# Substitutions in a minibinder against a TadE/TadG pilus assembly protein

The target is a TadE/TadG family type IV pilus assembly protein from Micrococcaceae.

Target sequence: MVLGIFEFGRAFNIQISLSEAAREAARYAAIHQSDSTYSVGDAQAAGVAAAPTVDLAPGDITITSSGTSPCNVEVNISYSTPWMTGFPGLVPGMPAELDISGTGVMRCGG

Starting binder: DDEDEDEDEDRDIREAQRLFQALVRVVRSGKGSKKARRLAKKLLKKLKKFPNLYKMMKPFIKFIL

All structures and binding effects described here come from prediction rather than measurement.

## Variant 1: I13T, R28Y and F60I

As a result of I13T, R28Y and F60I, predicted affinity decreased, and the starting binder remained the parent. Its Ile13 had rested against target Phe12, Gln15 and Ile16, Arg28 against target Met1, and Phe60 against target Phe8 and Phe87. The variant could not be placed reliably, perhaps because two hydrophobic anchors shrank at once.

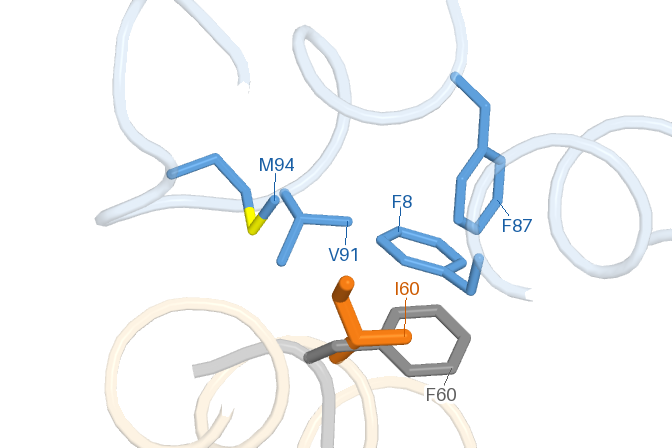
F60I near target Phe8 and Phe87, with the old side chain gray, the new one orange and target residues blue. The close-ups each come from a single predicted structure, whose polar contacts are dashed; the description keeps to bonds found in a majority of the models.

## Variant 2: V27L and L53M

Computationally, the binder carrying V27L and L53M bound more favorably than the parent, and it became the new parent. Leu27, in helix 1, kept the contact with target Met1. Met53, in helix 3, stayed on target Ala11 and Phe12 but let go of Gln15 and Ile100. Elsewhere, binder Arg14 gained a salt bridge to target Glu20 as binder Asp6 lost one to Arg23. Neither substitution could be credited alone.

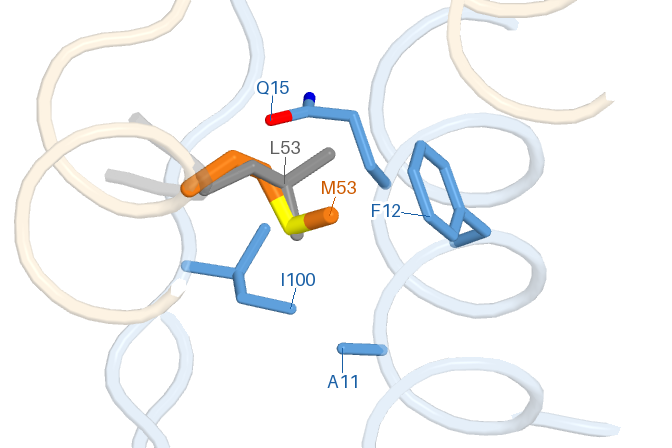
L53M beside target Ala11, Phe12, Gln15 and Ile100.

## Variant 3: F20M and L27Q

When F20M and L27Q were introduced, the predicted verdict was essentially no change, and the parent was kept. Met20 covered target Ile5, Phe8 and Phe12 as the ring had, and Gln27 still reached target Met1. A flexible hydrophobic chain apparently could stand in for the aromatic at position 20.

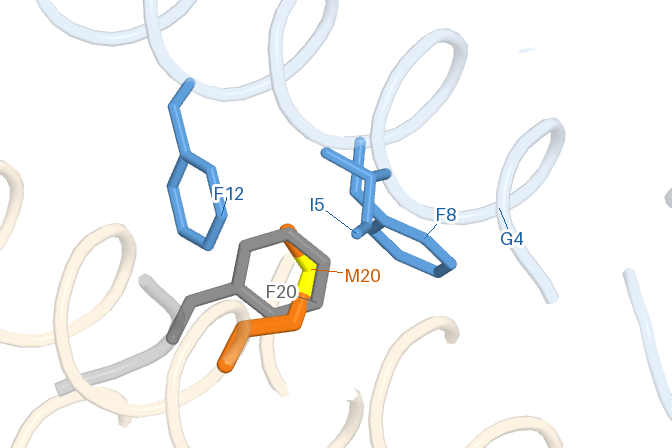
F20M among target Gly4, Ile5, Phe8 and Phe12.

## Variant 4: F20M, L27F and M57K

With F20M, L27F and M57K, the binder likely ranked far below the parent, and no dependable pose emerged. F20M had just been tolerated, so suspicion fell on the other two. Lys57 put a charge where methionine had met target Phe8 and Phe12, and Phe27 added bulk where leucine had met target Met1.

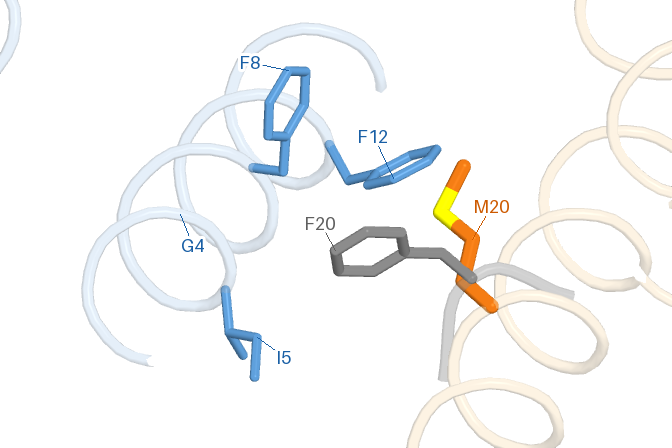
F20M near target Ile5, Phe8 and Phe12, with the variant laid onto the earlier design's pose.

## Variant 5: D10S and Q17W

After D10S and Q17W, predicted affinity held, and the parent stayed. Ser10 gave up the salt bridge to target Arg23. Trp17 lost glutamine's hydrogen bond to target Asn13 but lay against Gly9 and Phe12, while binder Glu9 found hydrogen bonds to target Ser19 and the Thr103 backbone. Gains and losses may have cancelled.

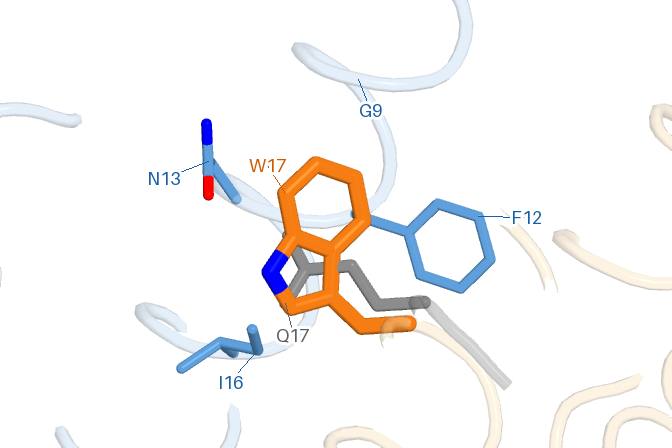
Q17W beside target Gly9, Phe12, Asn13 and Ile16.

## Variant 6: E9D, D10N and A16L

Computationally, the binder carrying E9D, D10N and A16L bound less favorably than the parent. Asp9 lost a faint contact with target Thr103, and neutral Asn10 lost the Arg23 salt bridge, a loss the previous variant had absorbed. Leu16 still met target Phe12, but binder Ile13 no longer did, suggesting that the larger side chain crowded its neighbor off the ring.

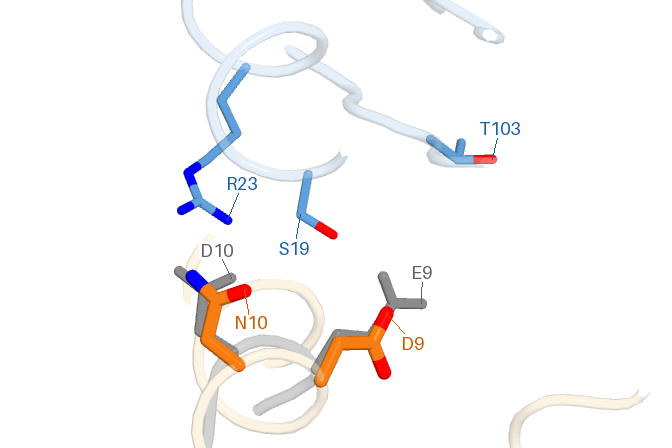
D10N and E9D near target Ser19, Arg23 and Thr103.

## Variant 7: D1E, A16G and M53V

Once D1E, A16G and M53V were introduced, the predicted verdict was weaker binding. Position 1 lost only a glancing contact with target Arg107. More probably, the cost lay at target Phe12, which Ala16 and Met53 had both packed against and the shorter Gly16 and Val53 only grazed. Glycine also tends to destabilize a helix.

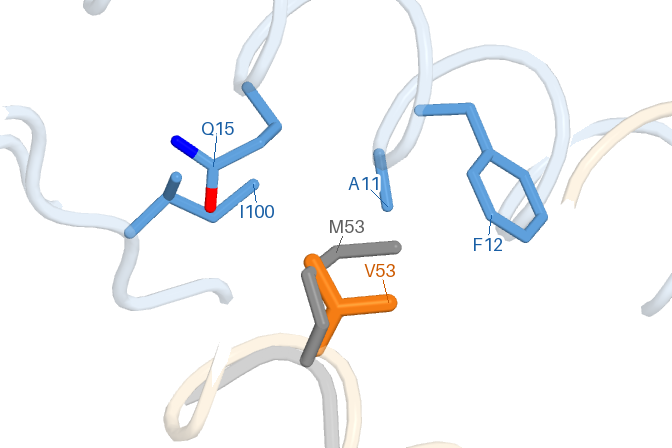
M53V beside target Ala11, Phe12, Gln15 and Ile100.

## Variant 8: L47E

With L47E, the binder likely ranked below the parent. Leu47 had reached from helix 2 to target Phe12, whereas glutamate made no lasting target contact. Since this was the only substitution, it gave direct reason to think that this side of the ring needed a hydrophobic partner.

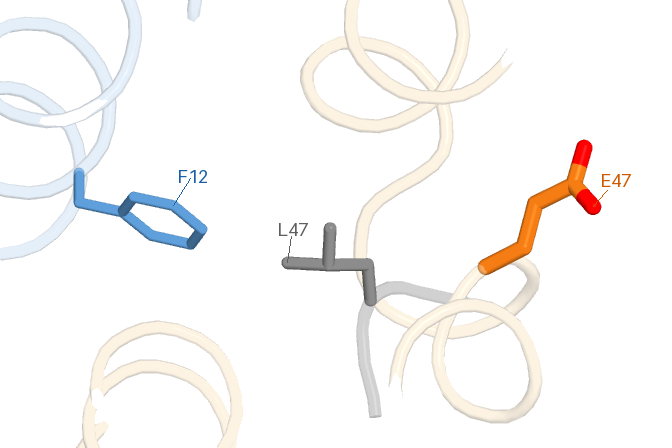
L47E beside target Phe12.

## Variant 9: E3P, Q17H and L43M

As a result of E3P, Q17H and L43M, predicted affinity increased, and all three were carried forward. Pro3 lost glutamate's contact with target Met106. His17 gave up the hydrogen bond to target Asn13 but lay against Ile16 as well as Phe12. In helix 2, Met43 packed on target Phe12, which leucine had only brushed. Fuller burial of that ring was a plausible explanation.

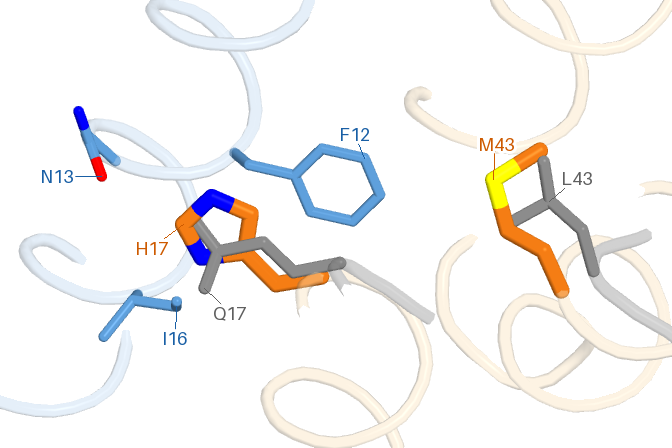
Q17H and L43M around target Phe12, Asn13 and Ile16.

## Variant 10: M53V and F63Y

Computationally, the binder carrying M53V and F63Y compared unfavorably with the parent. Met53 had by now been touching target Ala11, Phe12 and Gln15, and valine kept only Gln15. Tyr63 preserved the contacts with target Phe87 and Val91, although it brought a hydroxyl to a greasy surface. The contacts pointed more toward the shortening at position 53.

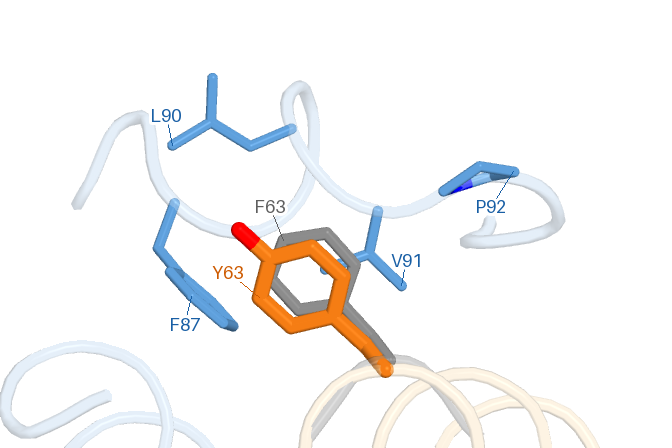
F63Y beside target Phe87, Leu90, Val91 and Pro92.

## Variant 11: R14L and F63K

When R14L and F63K were introduced, the predicted verdict was impaired binding. Leu14 touched target Ile16 and removed a like-charge approach to Arg23, but forfeited the salt bridge to Glu20. Lys63 kept target Val91 and lost Phe87, trading aromatic packing for a charge beside a nonpolar patch. Either could have been responsible.

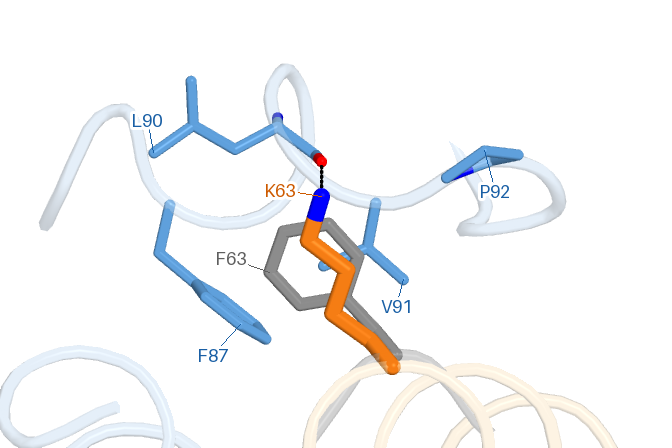
F63K beside target Phe87, Leu90, Val91 and Pro92.

## Variant 12: N52W and F63L

With N52W and F63L, the binder likely ranked lower than the parent. Trp52 spread over target Ala11, Trp83, Leu98, Asp99 and Ile100, but lost asparagine's hydrogen bond to the Asp99 backbone, and binder Met53 and Met56 each shed some packing. Leu63 left target Phe87 and only skimmed Val91. The tryptophan's broad footprint apparently did not repay these losses.

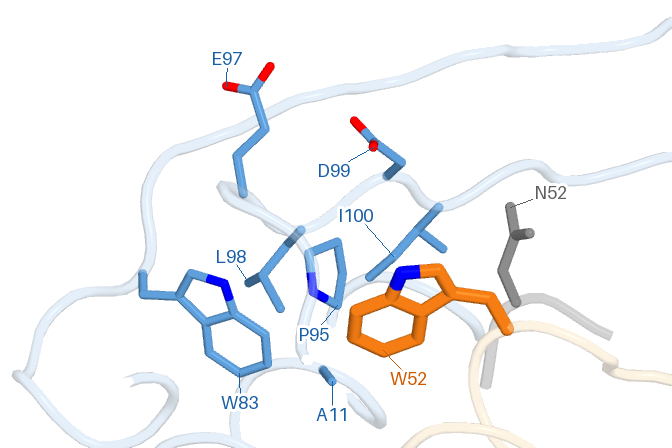
N52W among target Ala11, Trp83, Leu98, Asp99 and Ile100.

## Variant 13: D1N

As a result of D1N, predicted affinity rose, and this variant became the parent. At the binder's N-terminus, Asp1 had scarcely touched target Val105, whereas Asn1 hydrogen-bonded to target Glu74. An amide can donate to a carboxylate that aspartate would repel, which probably helped. Binder Asp6 also exchanged its hydrogen bond to the target Val105 backbone for a salt bridge with Arg23.

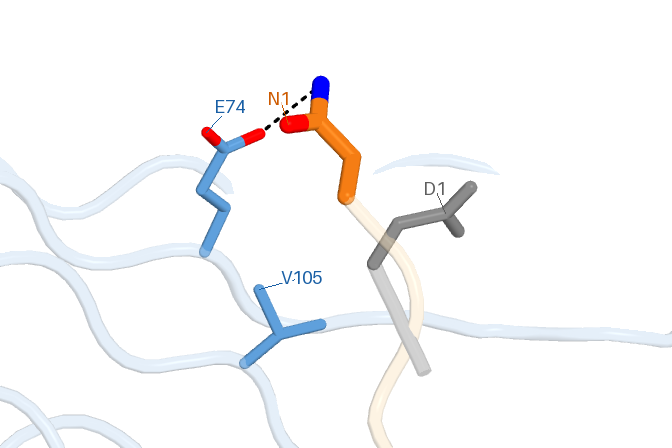
D1N near target Glu74 and Val105.

## Variant 14: F50M, M53V and F60Y

Computationally, the binder carrying F50M, M53V and F60Y bound far less favorably than the parent and had no trustworthy pose. Loop residue Phe50 had lain on target Gln15, Met53 on Ala11, Phe12 and Gln15, and Phe60 on Gly4, Phe8 and Phe87. Earlier Val53 variants had kept a pose, so the loss of the ring at 50 or the added hydroxyl at 60 may have deepened the damage.

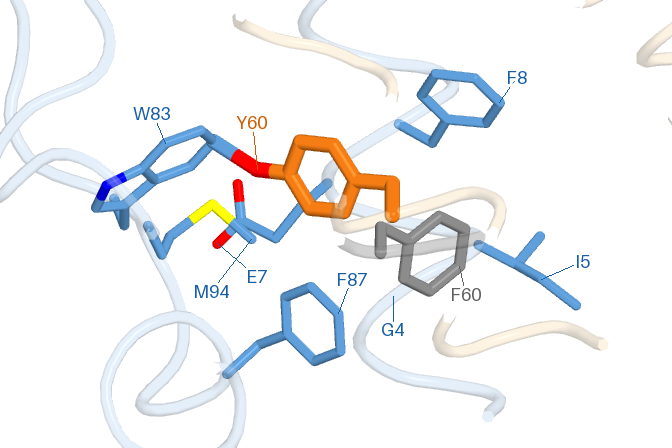
F60Y near target Gly4, Phe8, Trp83 and Phe87.

## Variant 15: A16I and F60Q

Once A16I and F60Q were introduced, the predicted verdict was severe impairment, again without a reliable pose. Isoleucine added branched bulk where alanine had met target Phe12, and glutamine put a polar group where the ring had met target Gly4, Phe8 and Phe87. Every replacement of Phe60 so far had coincided with loss of the pose, though none was made alone.

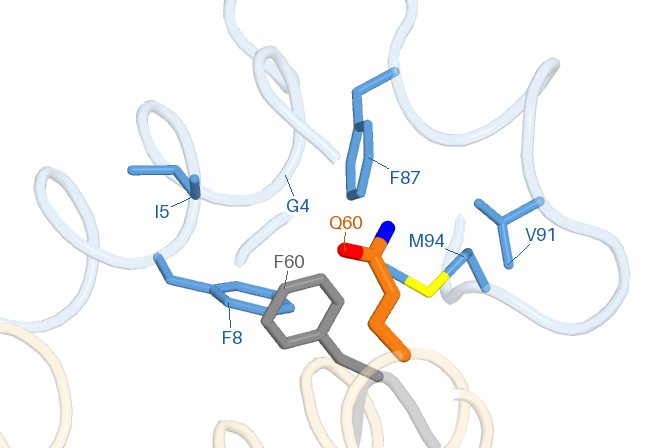
F60Q near target Gly4, Ile5, Phe8 and Phe87.

## Variant 16: N1W, D2E and F50Y

With N1W, D2E and F50Y, the binder likely ranked far below the parent. Trp1 lost the hydrogen bond to target Glu74, Glu2 lost a light touch on Val105, and Tyr50 stayed on Gln15. Binder Pro3 also left target Val105, and Asp6 lost Gly104 and its Arg23 salt bridge. The N-terminal end seemed to have loosened from the target's strands.

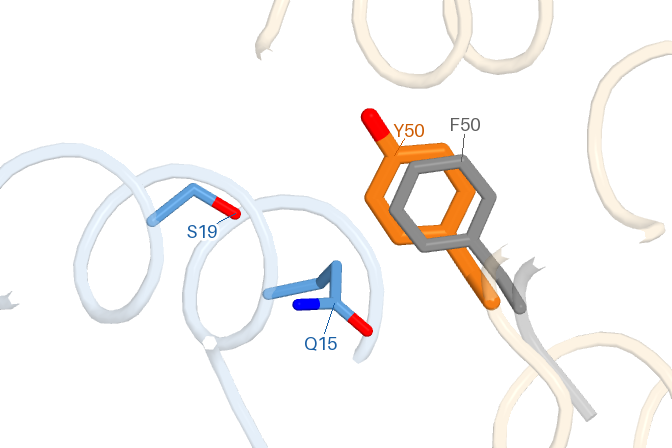
F50Y beside target Gln15 and Ser19.

## Variant 17: M43L

As a result of M43L, predicted affinity fell. The restored leucine once more only brushed target Phe12, and binder His17 lost target Ile16. This reversion isolated one substitution from variant 9 and supported a contribution from Met43, presumably through its longer, unbranched reach.

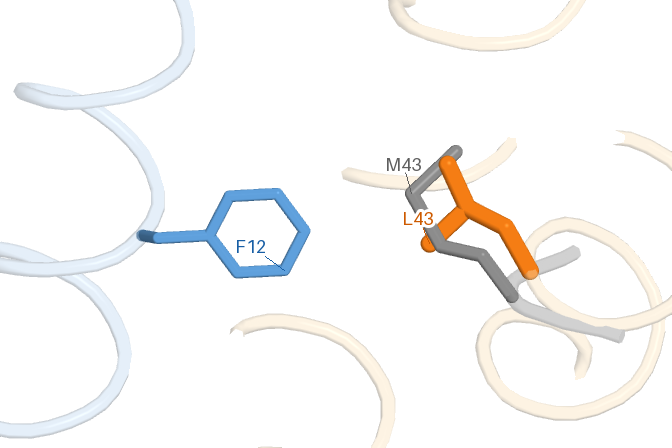
M43L beside target Phe12.

## Variant 18: I13L and M56R

Computationally, the binder carrying I13L and M56R bound more favorably than the parent, and replaced it. Leu13 kept target Phe12, Gln15 and Ile16. Arg56, in helix 3, retained methionine's packing on target Phe8, Trp83, Pro95 and Leu98, and added Met94, a hydrogen bond to the Glu97 backbone and a salt bridge to Asp99. Its aliphatic stem appeared to suit the hydrophobic patch and its charged tip the polar rim, although I13L may have shared in the gain.

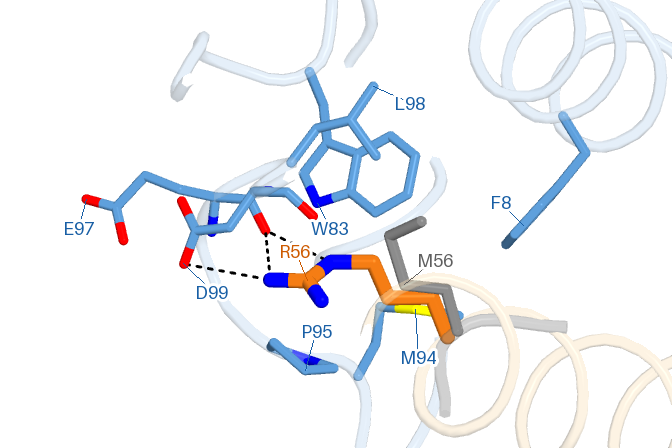
M56R among target Phe8, Trp83, Pro95, Glu97, Leu98 and Asp99.

## Variant 19: P3Y and L27Y

When P3Y and L27Y were introduced, the predicted verdict was a large loss of binding. Pro3 had come to lie on target Val105, Met106 and Arg107; tyrosine kept only Met106, and binder Asp6 lost its packing on target Gly104 and Val105. Tyr27 still touched target Met1. The N-terminal end may again have been displaced, though both variants with a ring at position 27 fared very poorly.

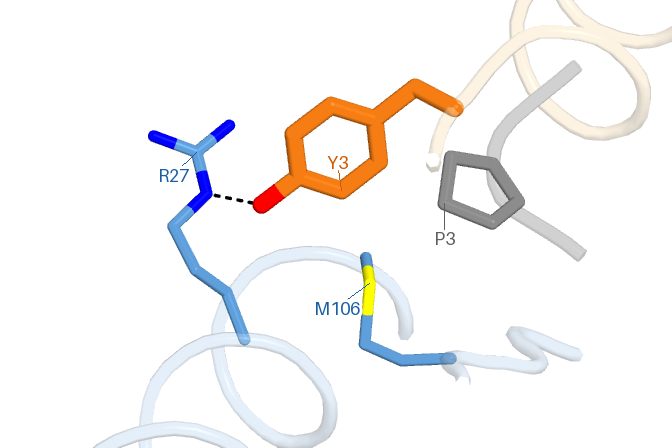
P3Y near target Arg27 and Met106, with the old binder laid onto the new pose.

## The final design and the target's preferences

Variant 18 was the best overall, with a confidently modelled interface and far better predicted binding than the start. It carried D1N, E3P, I13L, Q17H, V27L, L43M, L53M and M56R.

Final binder: NDPDEDEDEDRDLREAHRLFQALVRVLRSGKGSKKARRLAKKMLKKLKKFPNMYKRMKPFIKFIL

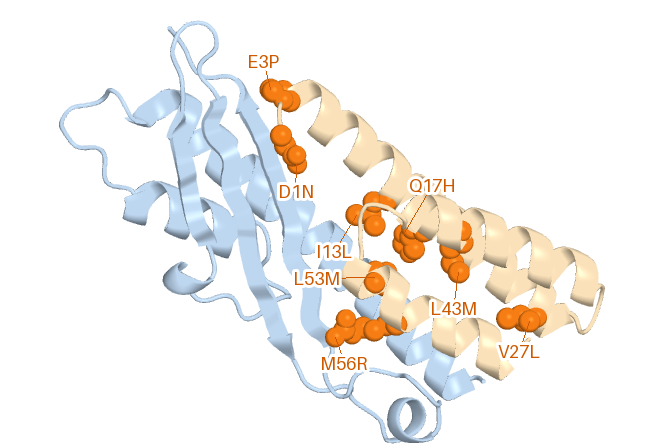
The final complex, with the target pale blue, the binder pale orange and side chains that differ from the start as orange spheres.

The predictions favored, above all, a close nonpolar enclosure of target Phe8 and Phe12. Binder Leu13, Ala16, His17, Phe20, Met43, Leu47, Met53 and Met57 surrounded Phe12. Single substitutions supported methionine at 43 and leucine at 47, while combined ones suggested alanine at 16 and a long hydrophobic chain at 53. Methionine was tolerated at 20. Phenylalanine was preferred at 60, against target Phe8 and Phe87, and at 63, against target Phe87 and Val91.

Around that core, the predictions favored polar groups with specific partners: Arg56 for target Glu97 and Asp99, Asn1 for target Glu74 (though that bond was not evident in the final model), and perhaps Arg14 for target Glu20. The salt bridge from binder Asp10 to target Arg23 appeared dispensable.

The changes to avoid, on these predictions, were charges at 47, 57 or 63, shortening at 53, any replacement of Phe60, and bulky aromatics at 1, 3 or 27. Apart from L47E, these were tested only alongside other substitutions, so their individual costs remained uncertain.